The target was Killer protein from Enterobacterales, or possibly one domain of it: MRGNRTFGSFKHKGLKNLFLKNQTQGLSWMHVPRIRNRLAVINAAEKIENIDLPGYRLHALAGDRADLWSVAVPGNWRIIFKFYEGDAWILNYEDFH

The starting design was a minibinder of 82 residues: MKSKKELKKELIKELKEGVKKLPPKDLEKAYEELLEEIKEKAKSEGFSPAEIEELLDAALIDPEVKEAKKEASEKRLKELSQ

Predicted structure:
Amino acid sequence: MRGNRTFGSFKHKGLKNLFLKNQTQGLSWMHVPRIRNRLAVINAAEKIENIDLPGYRLHALAGDRADLWSVAVPGNWRIIFKFYEGDAWILNYEDFH
Amino acid sequence: MKSKKELKKELIKELKEGVKKLPPKDLEKAYEELLEEIKEKAKSEGFSPAEIEELLDAALIDPEVKEAKKEASEKRLKELSQ
């Protein structure tokens, strides 16, 4: 089966460069293996529940960002994205203090 | 013989020591290989995917691992400046 899904948009340039060009600029090299795995899972998902994997700590954000989801990387770092009809959009990478 | 708690501590220690020994050339590839070795050892000791993620999370925020990361990054920078 030929899967040719890709993300609809990126907010974070480092995530974009990692996903599209396999370049790690703008990211900690110790974070890269987990970021790469999480991006692959998010890209392959057809339903939000497909992203609810061990250690991901998937959950919706609150307040003004209630249309966004969060997946954990190490510590307080998160991949943030909007998930709509099987596609992920506005991918960002943030340190949540 | 050893509990999972003791094995977890040993695996984190092994990761810390491995990071200290990473070559400055191809640092990212060498780290990925080290990480894969740690994950496979954890799997062989009966750690679940959730337990492996928890182990990695604990290791990555560990102060000694952070220090080892800083030292490895400095060695890489020195190599690139030559």

The site centred on a helical stretch of the target, where nonpolar Trp29, Met30 and Pro33 lay beside positively charged Arg34, Arg36 and Arg38, with loop residues such as Pro54 and Pro74 nearby. Helices 2 and 4 of the binder gathered around the target's Trp29, while acidic side chains from helices 2 and 3 met the arginines. All structures here were computed, and each change in binding reflects a prediction model's assessment of the interface, with nothing measured.

The first variant changed the binder's Leu27 to Phe, and predicted affinity was lower. In the starting design, this helix 2 leucine rested against the target's Trp29. With phenylalanine, the binder could not be placed with confidence, so its new contacts were unknown. The larger, rigid ring may have fitted poorly beside the tryptophan.

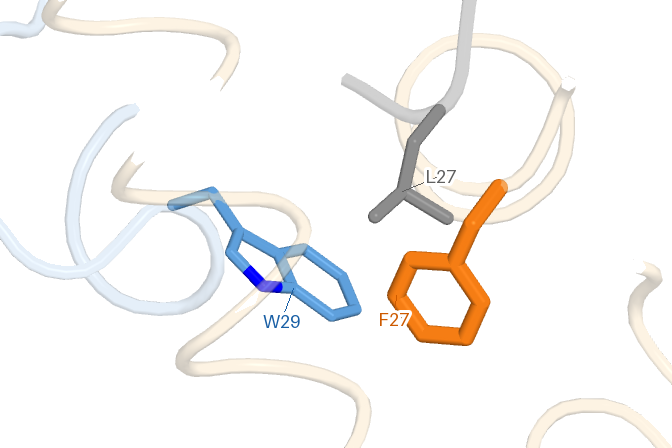
Leu27 to Phe is shown beside the target's Trp29, with the variant laid onto the earlier pose, the old side chain gray, the new one orange and the target residue blue. These views use one predicted model apiece and draw its polar contacts as dashes; a bond that most other predictions lack is treated as absent in the text.

Changing Leu27 to Val was also predicted to be harmful. Valine is shorter and branches close to the backbone, so it may have fallen short of the target's Trp29, although no reliable pose emerged to show this. Together with the phenylalanine result, it suggested that shape mattered here as well as hydrophobicity.

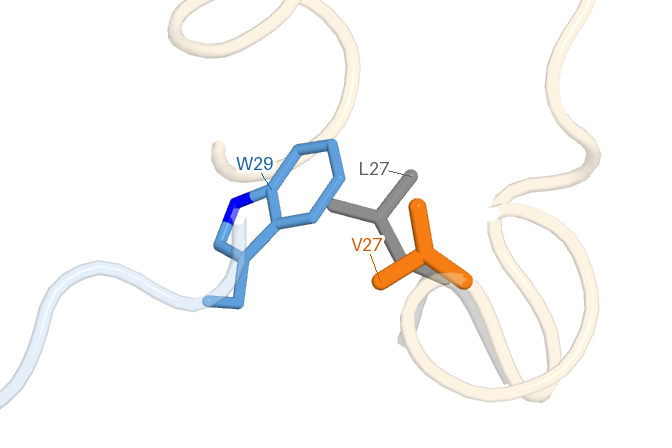
Leu27 to Val is shown with the target's Trp29.

Substituting Ile61 to Glu in binder helix 3 gave higher predicted affinity. Isoleucine had only grazed the target's Gly75, whereas glutamate formed a hydrogen bond to that residue's backbone. An exposed loop backbone offers polar groups that a hydrocarbon side chain cannot satisfy, which plausibly explained the gain. This variant became the current lead.

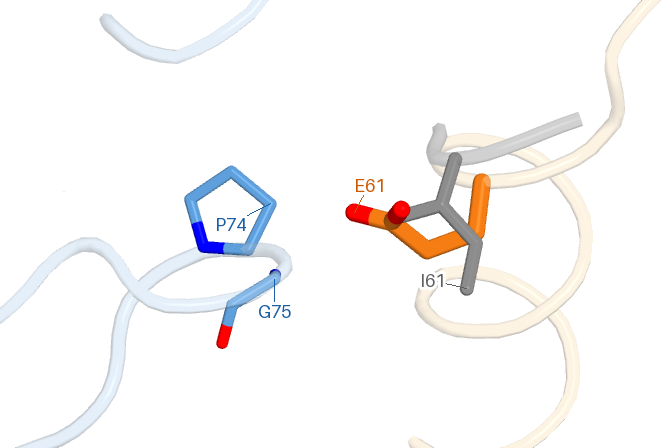
Ile61 to Glu is shown near the target's Pro74 and Gly75.

Predicted affinity was far lower after the substitution of Glu32 to Gly in helix 2. The glutamate had made a salt bridge with the target's Arg36, and without it the binder's placement became uncertain. Glycine both removes the charge and tends to destabilize helices, so either effect could have contributed.

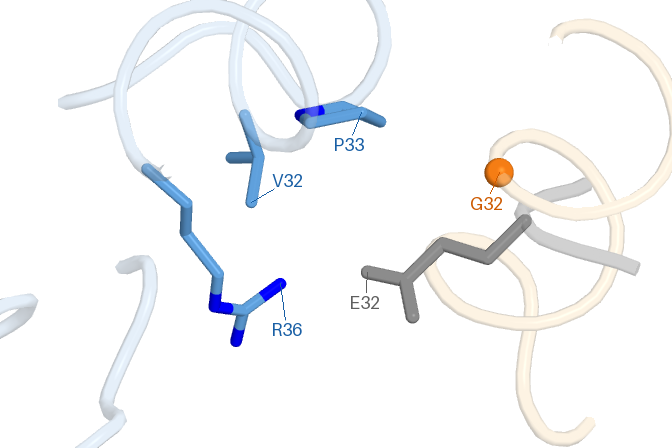
Glu32 to Gly appears with the target's Val32, Pro33 and Arg36.

Shortening Glu53 to Asp in helix 3 was predicted to be very harmful. Glu53 had formed salt bridges with the target's Arg34 and Arg38, along with a backbone hydrogen bond to Arg34. The variant yielded no dependable arrangement of the complex. Because aspartate keeps the charge but is one methylene shorter, the likely problem was reach, or perhaps its weaker preference for helices.

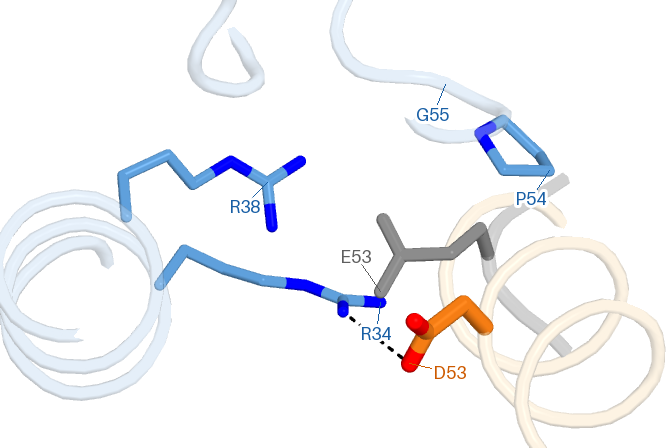
Glu53 to Asp is drawn among the target's Arg34, Arg38, Pro54 and Gly55.

Changing Glu28 to Val in helix 2 left predicted affinity about the same. Glutamate had hydrogen-bonded to the target's Thr24 and lain against Thr24 and Trp29, while valine kept the Trp29 contact and met the target's Val32. Elsewhere, the binder's Pro49 reached the target's Pro54, and the binder's Val65 left the target's Met30. New packing may have offset the lost hydrogen bond, or that bond may have been worth little. The substitution was not kept.

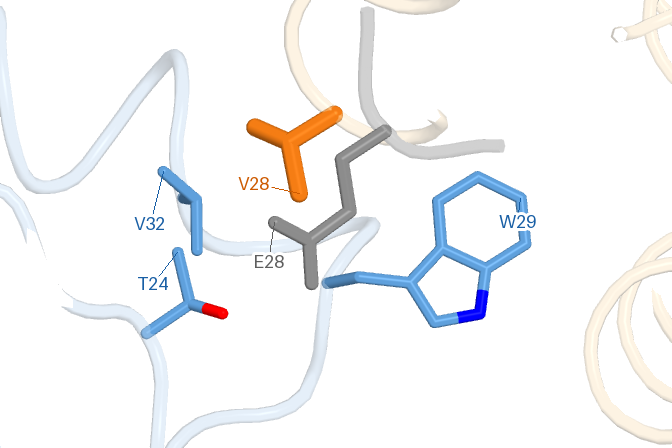
Glu28 to Val is shown with the target's Thr24, Trp29 and Val32.

Lengthening Asp57 to Glu in helix 3 made predicted affinity much lower. In the current lead, the aspartate paired with the target's Arg34, but the variant could not be positioned reliably. Its charge was unchanged, so the extra methylene may have carried the carboxylate beyond the best position for that salt bridge.

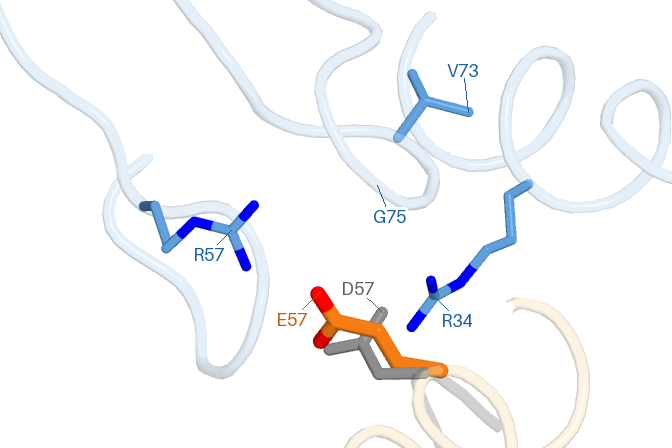
Asp57 to Glu is laid onto the earlier pose beside the target's Arg34, Arg57, Val73 and Gly75.

In helix 4, Lys66 to Gln was predicted to be helpful. Lysine had no consistent partner on the target, and glutamine only brushed Met30, so direct contact explained little. Removing a positive charge may have suited this arginine-rich site. The wider interface also shifted: the binder's Glu54 and Leu56 settled against the target's Pro54 and Arg34 respectively, although the binder's Lys39 came near the like-charged Arg34 and Glu53 lost its salt bridge to the target's Arg38. The current lead now carried Glu61 and Gln66.

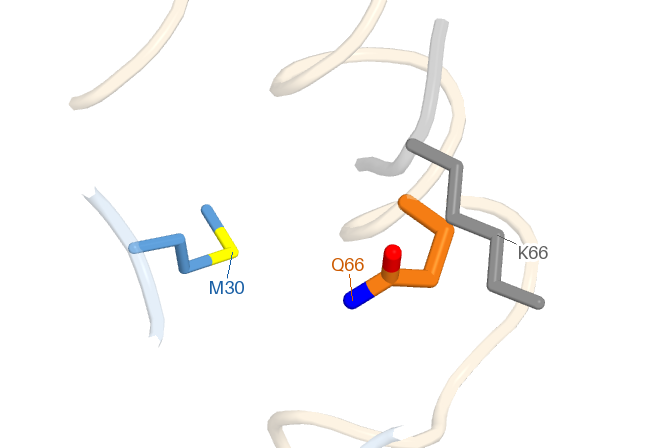
Lys66 to Gln appears beside the target's Met30.

The variant changing Glu32 to Phe had far lower predicted affinity. It gave up the salt bridge to the target's Arg36, and no trustworthy pose was found. Phenylalanine suits a helix better than glycine does, so this result suggested that helix stability alone did not account for the position's sensitivity.

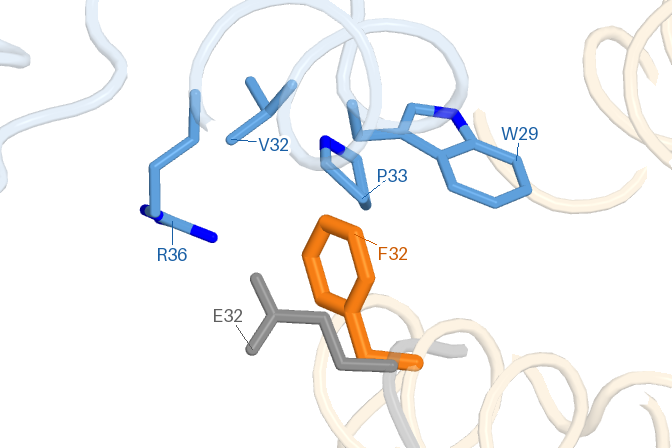
Glu32 to Phe is overlaid on the earlier pose with the target's Trp29, Val32, Pro33 and Arg36.

Changing Arg76 to Gln in helix 4 was predicted to be harmful. Arginine had made glancing contact with the target's Trp29, while glutamine made no lasting contact at all. That light touch may have been useful, though it was thin evidence for a cause. Removing positive charge from the binder was evidently not favored everywhere.

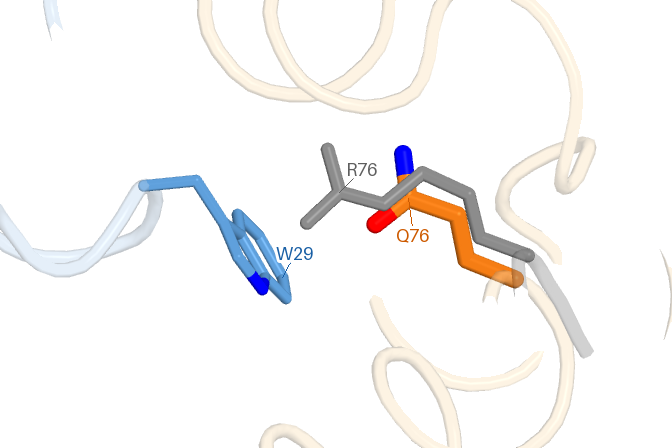
Arg76 to Gln is drawn with the target's Trp29.

Reversing a charge with Glu32 to Arg lowered predicted affinity. The salt bridge to the target's Arg36 gave way to neighboring positive charges, which would be expected to repel. Elsewhere, the shifts that had accompanied Gln66 were reversed, and the binder's Glu53 touched the target's Gly55. The penalty was smaller than with glycine or phenylalanine, so charge could not be the whole explanation. Perhaps a long, polar, helix-friendly side chain preserved part of glutamate's role.

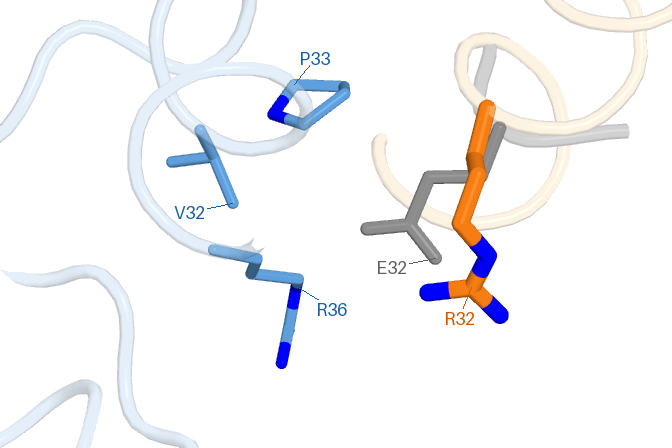
Glu32 to Arg is shown near the target's Val32, Pro33 and Arg36.

Trimming Asp57 to Ala was predicted to be severely harmful. In the current lead, Asp57 formed salt bridges with the target's Arg34 and Arg38 and lay against Pro74. Alanine could not supply those charge pairs, and the binder's position was left unresolved. Since glutamate had also fared badly, this position seemed to need both the charge and the short length of aspartate.

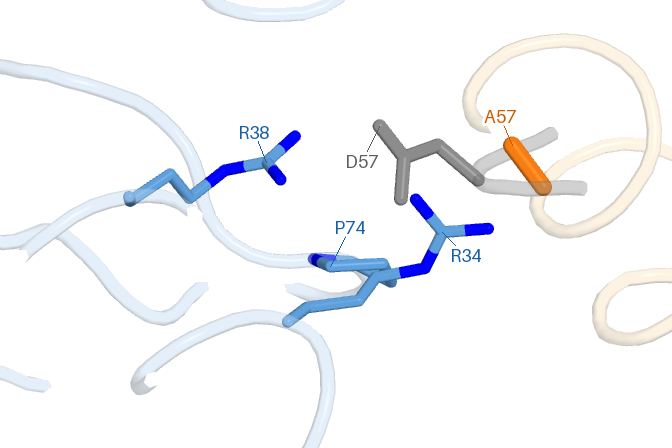
Asp57 to Ala appears with the target's Arg34, Arg38 and Pro74.

With Lys69 to His in helix 4, predicted affinity was far higher. Lysine had lain against the target's Trp29 and Met30 and hydrogen-bonded to Ser28, and histidine kept only the packing. The binder's Glu28 also lost its contacts with the target's Thr24, and the binder's Leu60 moved off Met30. The contacts alone therefore did not explain the gain. A flat, mostly neutral ring may have suited this nonpolar patch better than a flexible, charged chain. His69 joined Glu61 and Gln66 in the current lead.

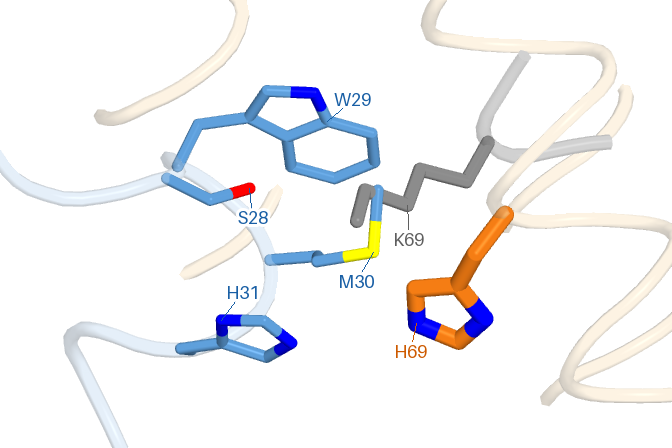
Lys69 to His is shown with the target's Ser28, Trp29, Met30 and His31.

Enlarging Ala72 to Ile, about a turn further along helix 4, gave much lower predicted affinity. Both side chains touched the target's Trp29, but distant contacts changed. The binder's Glu53 lost its backbone hydrogen bond to the target's Arg34 while engaging Asn37 and Arg38, and the binder's Leu56 left Arg34. The added bulk beside the tryptophan may have nudged the binder into a less favorable seating.

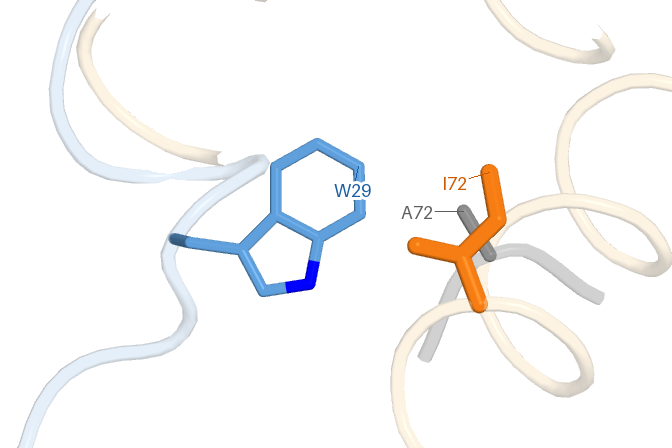
Ala72 to Ile is drawn beside the target's Trp29.

In helix 3, Leu60 to Ser was predicted to be strongly harmful. Leucine had nestled against the target's Arg34 and Pro74, whereas serine only skimmed Pro74 and Gly75. Among other shifts, the target's Arg38 exchanged the binder's Asp57 for Glu53 as its salt bridge partner, and Glu53 lost its backbone hydrogen bond to Arg34. A small polar side chain probably could not cover the proline ring and the arginine's hydrocarbon stem as leucine had.

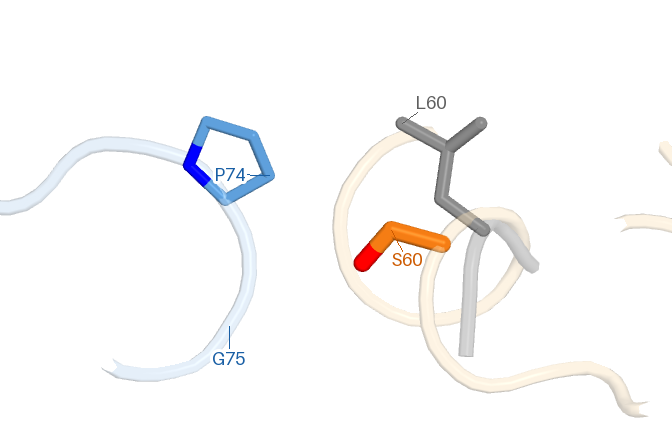
Leu60 to Ser is shown near the target's Pro74 and Gly75, with the old binder laid onto the new pose.

Changing Glu61 to Lys sent predicted affinity far lower. In the current lead, the glutamate rested on the target's Pro74. The variant adopted a different pose, in which lysine lay against the target's Trp29 instead. A positive charge may have been unwelcome near the target's arginines, but the rearrangement made it hard to blame any single contact.

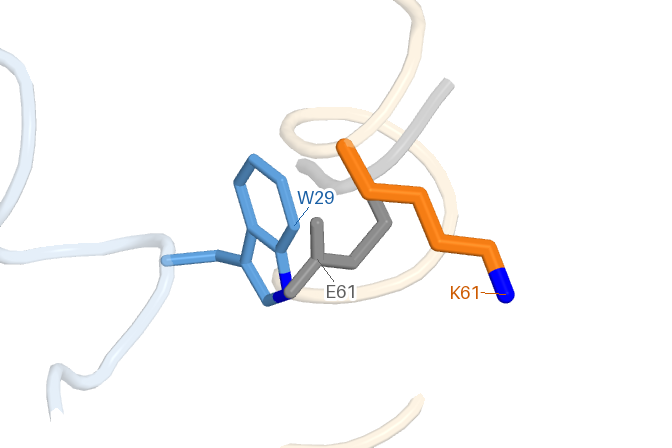
Glu61 to Lys appears with the target's Trp29, with the old binder superimposed on the new pose.

The substitution of Leu27 to Met was predicted to be harmless, with essentially no change from the current lead. Methionine preserved the contact with the target's Trp29, and the binder's Glu28 regained its hydrogen bond to the target's Thr24. A flexible chain close to leucine in size could presumably fit where phenylalanine and valine had not. It was not carried forward.

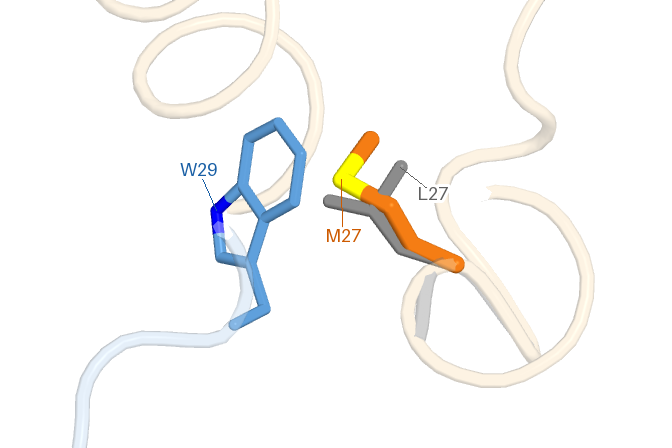
Leu27 to Met is shown beside the target's Trp29.

The best design overall combined Ile61 to Glu, Lys66 to Gln and Lys69 to His. It had a confidently modelled interface and far higher predicted affinity than the starting design.

Its sequence was: MKSKKELKKELIKELKEGVKKLPPKDLEKAYEELLEEIKEKAKSEGFSPAEIEELLDAALEDPEVQEAHKEASEKRLKELSQ

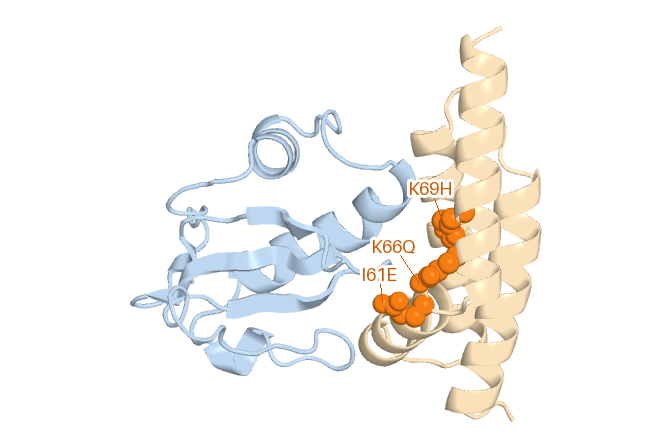
The whole final complex is shown with the target pale blue, the binder pale orange and the side chains that differ from the start as orange spheres.

Taken together, the predictions favored a close-fitting surround for the target's Trp29 and Met30. On the binder, that meant leucine or methionine at position 27, a small alanine at 72, histidine over lysine at 69, and arginine over glutamine at 76. Position 28 accepted glutamate or valine, and glutamine was preferred to lysine at 66. The binder's Leu22, Tyr31 and Ser73 also met Trp29, but they were never varied.

Around the target's arginines, the predictions favored specific acids on the binder: Glu32 for Arg36, Glu53 for Arg34, and Asp57 for Arg34 and Arg38. Beside the target's Pro74, they favored a nonpolar leucine at binder position 60 and glutamate at 61. The changes to avoid, by these predictions, were removing or reversing those negative charges, interchanging aspartate and glutamate at 53 or 57, using phenylalanine or valine at 27, adding bulk at 72, and making position 60 small and polar.